Student: The target is regulatory protein RecX from Haemophilus influenzae: MSSLAFNYIVNLLSRREYSEFELRNKMQEKNFSEEEIDDALSLCQAKNWQSDRRFSENYLNSRSQKGCGVGRIRQELRQLKGVSSDIIDEVLMESEIDWYEMAENLLRKKFPNYNEQQTSKMKQKIWQYMLSHGFRSDEFADLIGQNQSEWD

The starting minibinder is: SILEELKRQLKELKKKYENKPDEFRKELNKFLDEFKKKYGKKADFEILPPHEFIDDDGNTIFEVGLLMKNGNWLVLKFKFPPPELRQ

Predicted complex (target, then binder):
């Protein structure tokens, strides 16, 4: 095992949580070999110094408090942070976040008159804004009009 | 009606791409743009850009939001199971 690779990763982890994917990218940028990267990561994971699950739990709590819905957080964890779908599903399943309440809180903050009569253009703006922040239509649409769904 | 025609054509599109959510995504956007050009001024509802997410069971869900003239929403939903369940 390369002590330089291990010391590098330990220094990063002393500052904050990282996903395994993030650490791999940083170590590849430093030109460590795949064997050096694998050995260093495996040791940190065996010591529980790195955990994609713990990273994901912290990420979920931080991003939800910033007004991100479950869909955006899932996408970020999978595509930007490289966390496996199994871990993401487990973290979300065990979470006690009330996504309906989070949607209403964001809606109230960004569109303070949302519960009054809105123009068609304003309803479309609210709709697109909430979806782009990762909320599901079921979590907010009833707040800006009656919502009916049809499956196909 | 224009709404029933929209639903009918979307059902056909879903059936054509039943196991191909990536192709469905591309064709859905293309279809909705063309439908809005042909019927947009005649329809008594607005078609919003489709939205896509992964549900709690791992299915890929597409939503087409329709804002009806009375101010209410009709959301058309399309489900694609995860790859291991598409067979």
């Amino acid at each position: 095992m390369s002590s330089l690779a291990f010391n590098y990763i330990v220094n990063l982890l002393s500052r904050r949580e990282y996903s395994e994917f993030e650490l791999r990218n940083k170590m590849q940028e430093k030109n460590f070999s795949e064997e050096e990267i694998d050995d260093a990561l495996s040791l940190c994971q065996a010591k529980n110094w790195q955990s994609d699950r713990r990273f994901s739990e912290n990420y979920l709590n931080s991003r939800s408090q910033k007004g991100c819905g479950v869909g955006r957080i899932r996408q970020e964890l999978r595509q930007l942070k490289g966390v496996s779908s199994d871990i993401i599903d487990e973290v979300l399943m065990e979470s006690e976040i009330d996504w309906y309440e989070m949607a209403e809180n964001l809606l109230r903050k960004k569109f303070p008159n949302y519960n009054e009569q809105q123009t068609s253009k304003m309803k479309q703006k609210i709709w697109q804004y909430m979806l782009s922040h990762g909320f599901r239509s079921d979590e907010f649409a009833d707040l800006i009009g009656q919502n009916q769904s049809e499956w196909d | 009606s224009i709404l029933e025609e929209l639903k009918r054509q979307l059902k056909e599109l879903k059936k054509k791409y039943e196991n191909k959510p990536d192709e469905f995504r591309k064709e859905l956007n293309k279809f909705l743009d063309e439908f809005k050009k042909k019927y947009g001024k005649k329809a008594d509802f607005e078609i919003l850009p489709p939205h896509e997410f992964i549900d709690d069971d791992g299915n890929t869900i597409f939503e087409v939001g329709l804002l009806m003239k009375n101010g209410n929403w009709l959301v058309l939903k399309f489900k694609f199971p995860p790859p291991e369940l598409r067979q």

How does it sit?

Tutor: All structures and outcomes here are computed, with no measurement behind them. The binder's fourth strand pairs with the target's tail, through backbone hydrogen bonds from Trp73, Val75 and Lys77. Trp73 also nestles among target Lys123, Trp127, Ala141, Ile144 and Gly145. Binder Lys7, Asp56 and Lys77 form salt bridges with target Glu150, Arg136 and Asp138, respectively. This design is our initial incumbent, the one a candidate must beat.

Student: What do F53M, E63T and L76N do?

Tutor: They make a far poorer predicted binder, so the incumbent stays. The pose shifts: binder residue 53 leaves target Arg136, residue 63 trades its hydrogen bond to target Ser137 for contact with Trp127, and residue 76 moves from target Glu150 to Trp151. The salt bridges from binder Lys7 and Asp56 disappear. No single change can be blamed.

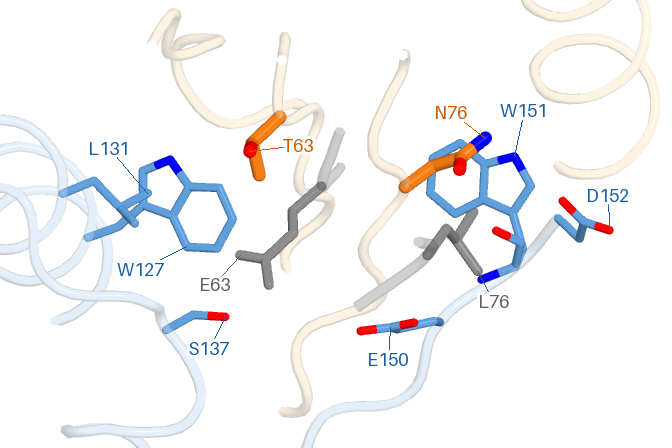
E63T and L76N near target Trp127, Ser137, Glu150 and Trp151, with old side chains gray, new ones orange and target residues blue. In every panel, a dashed line is a polar contact in that particular model; the text goes by what most predictions agree on, which may be fewer bonds.

Student: And K79P?

Tutor: Predicted binding is stronger, and this becomes the incumbent. On the fourth strand, Lys79 touched target Trp151, whereas proline touches both Trp151 and Asp152. Its rigid ring may suit the flat indole and steady the strand.

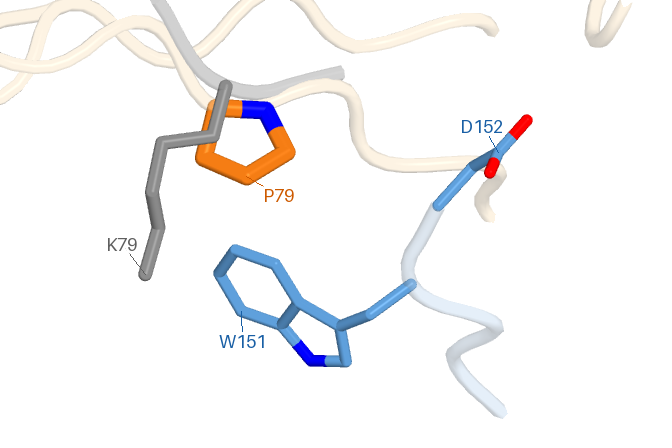
K79P beside target Trp151 and Asp152.

Student: What about N29D, W73F and V75I?

Tutor: The set is predicted to be harmful and is dropped. Binder residue 29 has no lasting target contact. Phe73 keeps tryptophan's neighbours and Ile75 adds target Asn147, but binder Lys77 loses its salt bridge to target Asp138. That loss, or a smaller ring filling the site less well, could be responsible.

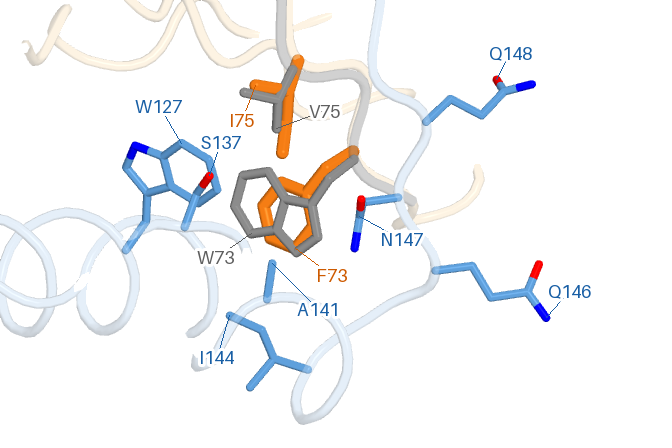
W73F and V75I among target Trp127, Ala141, Ile144 and Asn147.

Student: How do S1D, I54P and L85E fare?

Tutor: They are predicted to be tolerated, without gain, and are not kept. On the second strand, Pro54 preserves isoleucine's contacts with target Arg74 and Arg136. In the binder's loops, residue 1 stays free of the target, while Glu85 approaches the similarly charged target Asp86.

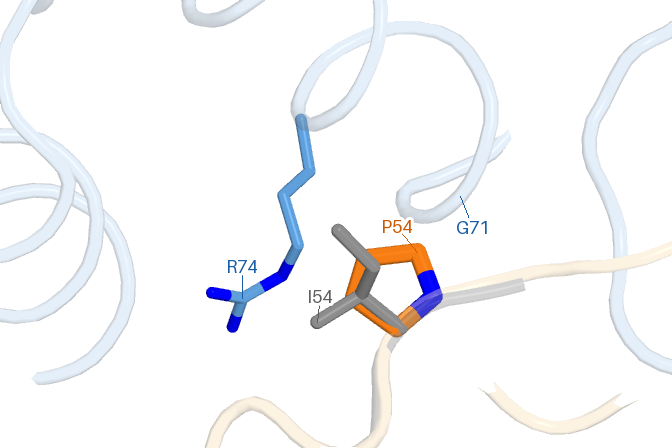
I54P near target Gly71 and Arg74.

Student: Suppose we take H51N, G65P and W73F?

Tutor: Predicted binding is weaker, so the incumbent holds. Binder Asn51 still meets target Leu131, and Pro65 leans on target Trp127, which glycine only grazed. Phe73, however, loses target Ala141 and Asn147. Reduced packing may matter, as may proline interrupting the third strand's backbone hydrogen bonding.

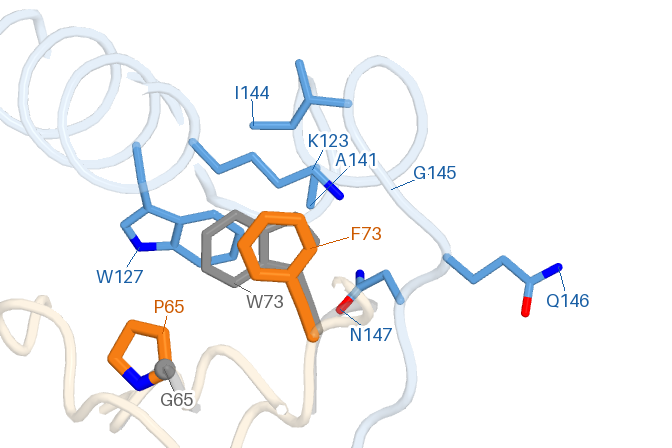
W73F and G65P near target Lys123, Trp127, Ala141 and Ile144.

Student: What comes of K42S, E46T and F53H?

Tutor: This candidate is a better predicted binder and takes over. Binder residue 42 remains off the interface, residue 46 still only brushes target Gln124, and His53 lies against target Arg136 as phenylalanine did. These contacts do not explain the gain.

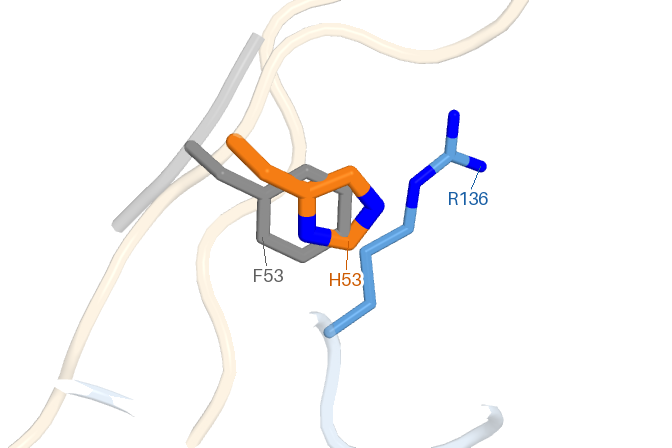
F53H beside target Arg136.

Student: And P49K, H51P and W73F?

Tutor: They are predicted to be severely damaging and are discarded. The binder shifts, its loop residue 49 releases target Gln128, and residue 51 moves from target Leu131 toward Phe135 and Arg136. Phe73 retains target Trp127 but leaves most of tryptophan's site. It also lacks the ring NH that could bond to the backbone of target Ile144.

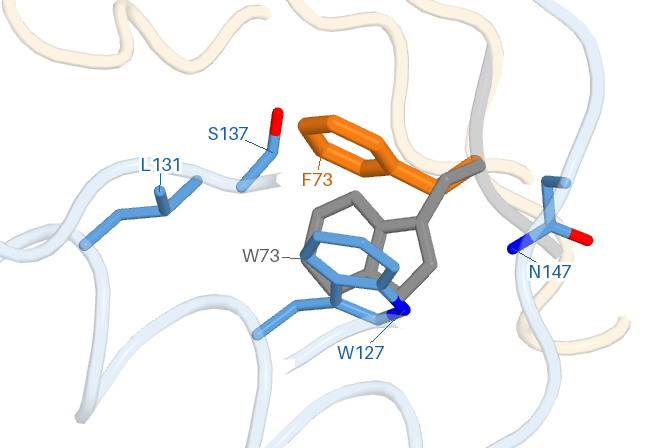
W73F near target Trp127, Leu131 and Asn147, with the old binder laid onto the new pose.

Student: What happens with K14I, I54D and I61E?

Tutor: Predicted binding is much weaker, and none is kept. Binder Asp54 still touches target Arg74. Ile61, on the third strand, rested against target Trp151, but glutamate loses that contact, and the indole meets Ile14 and its neighbours on the binder's first helix. Putting a charge in place of a hydrophobic support plausibly disturbs the target's tail.

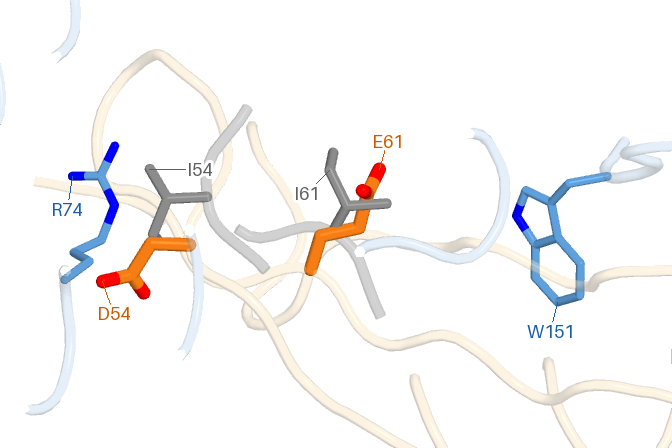
I54D and I61E with target Arg74 and Trp151.

Student: What does T60I do alone?

Tutor: It is predicted to be harmless but no better, so the incumbent stays. Neither side chain at this third-strand position settles against the target.

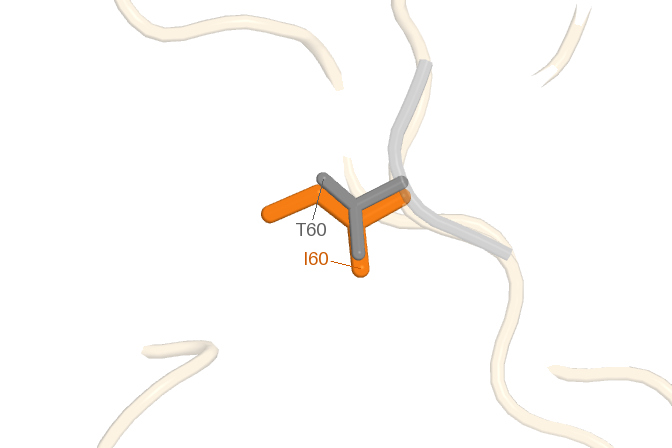
T60I, with no target residue near enough to draw.

Student: How about K11Y, E63N and W73N?

Tutor: That is a poorer predicted binder, and it is set aside. Binder Tyr11 keeps contact with target Asp152, but Asn63 loses the hydrogen bond to target Ser137. Asn73 maintains strand pairing while giving up target Lys123, Ala141, Ile144 and Gly145. A small polar side chain probably cannot cover this surface.

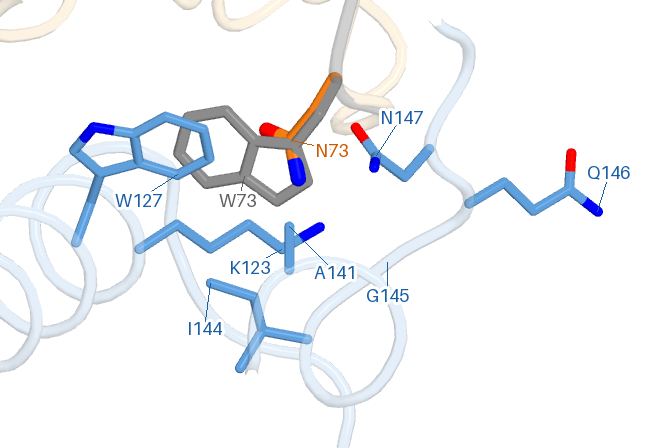
W73N among target Lys123, Trp127, Ala141 and Ile144.

Student: And H53F, I54P and W73L?

Tutor: The combination is predicted to be harmful, leaving the incumbent in place. Binder Phe53 still meets target Arg136, while Pro54 only skims target Arg74. Leu73 loses target Lys123, Gly145 and the hydrogen bond to Ile144. Since I54P was tolerated earlier, suspicion falls more on leucine or the reversal at 53.

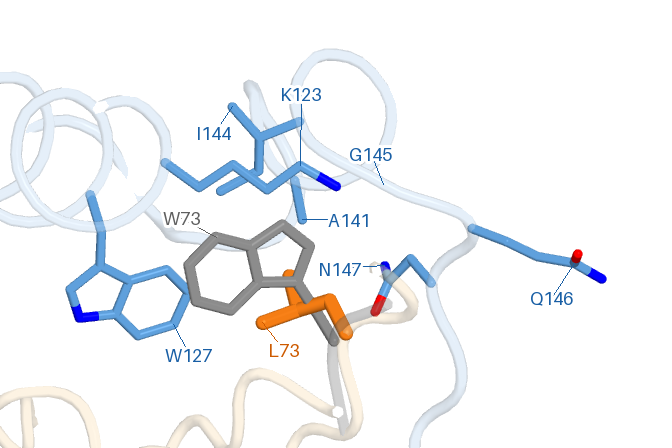
W73L among target Lys123, Trp127, Ile144 and Gly145.

Student: What of I54Y, L67Q and W73L?

Tutor: Predicted binding is far weaker, and the candidate is dropped. No reliable arrangement emerges, so the new contacts are unknown. Binder Leu67 lay against target Ser120, Lys123 and Gln124, sharing Lys123 with the binder's Trp73. Replacing both may undermine one continuous patch.

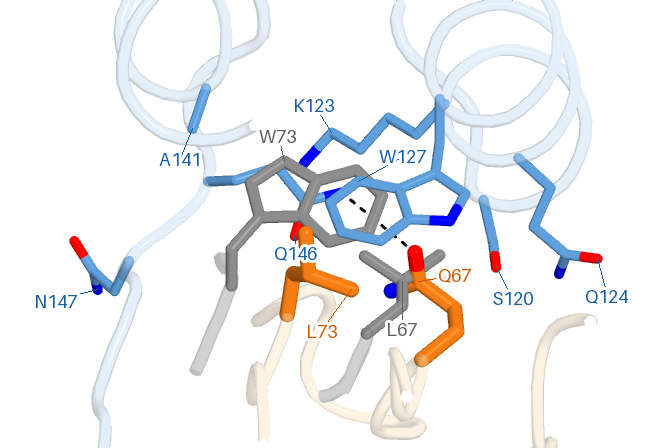
W73L and L67Q with target Ser120, Lys123, Gln124 and Trp127.

Student: How do K38E, T60I and F80Y compare?

Tutor: They are predicted to be slightly helpful and are carried forward. These positions, on the binder's second helix and third and fourth strands, make no persistent target contact before or after, so the interface offers no explanation.

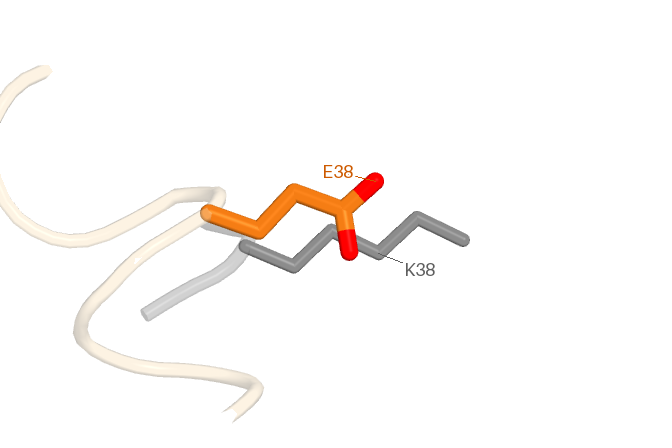
K38E, with no target residue near enough to draw.

Student: And N72S?

Tutor: Predicted binding is about the same, and asparagine stays. On the fourth strand, serine still touches target Gln146 but loses the hydrogen bond to its backbone, suggesting that this bond is dispensable.

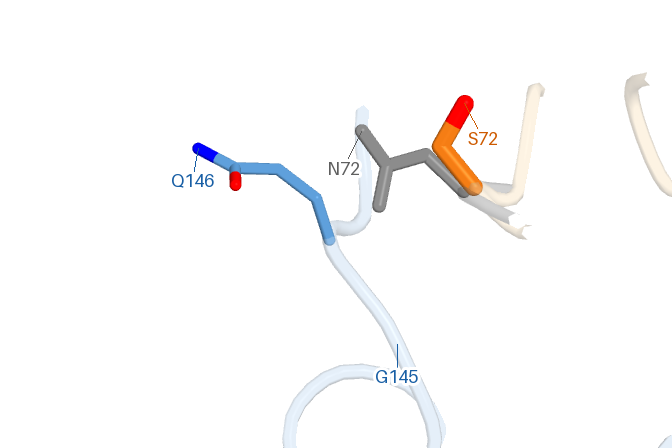
N72S beside target Gly145 and Gln146.

Student: What about L48I, P49A and K77I?

Tutor: They are predicted to be highly damaging and are rejected. The binder can no longer be placed with confidence. Its Leu48 and Pro49 together covered target Gln124, Trp127 and Gln128, while its Lys77 paired with target Asp138 and lay along Ser149 and Trp151. Isoleucine cannot make that salt bridge, though the altered loop could matter as much.

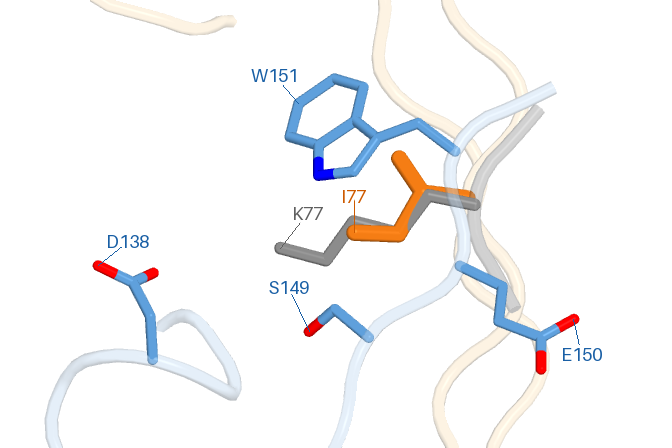
K77I with target Asp138, Ser149, Glu150 and Trp151.

Student: Which design is best overall?

Tutor: The incumbent carrying K38E, K42S, E46T, F53H, T60I, K79P and F80Y is a far better predicted binder than the start, with a confidently modelled interface: SILEELKRQLKELKKKYENKPDEFRKELNKFLDEFKKEYGKSADFTILPPHEHIDDDGNIIFEVGLLMKNGNWLVLKFPYPPPELRQ

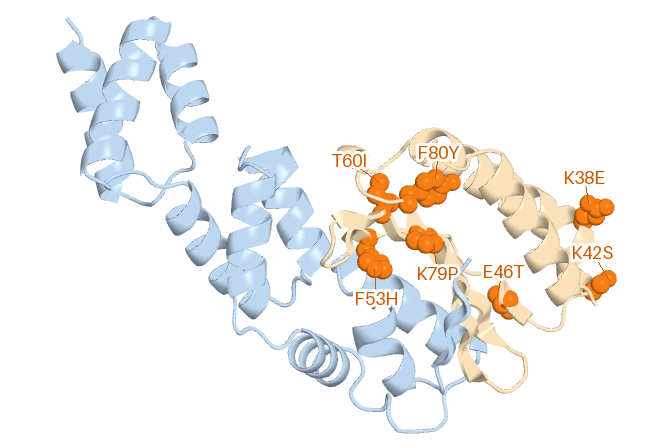
The final complex, with the target pale blue, the binder pale orange and side chains that differ from the start as orange spheres.

Student: So what does this target want from a binder?

Tutor: The predictions favor a strand that pairs with the target's tail through binder positions 73, 75 and 77. At 73 they favor tryptophan, which offers a broad ring and a hydrogen bond donor. Every candidate replacing it fared worse, although each carried other changes too.

Around target Trp151, they favor hydrophobic Ile61, long and positive Lys77, and Pro79 on the binder, the proline being the only gain traced to a single change. They also favor keeping nonpolar binder Leu48, Pro49 and Leu67 against the helix bearing target Trp127, and binder Glu63 within hydrogen bonding reach of target Ser137.

On the evidence of grouped changes, the things to avoid in the binder are a smaller residue at 73, a charge at 61, a shorter side chain at 63, loss of the charge at 77, and proline at 51 or 65.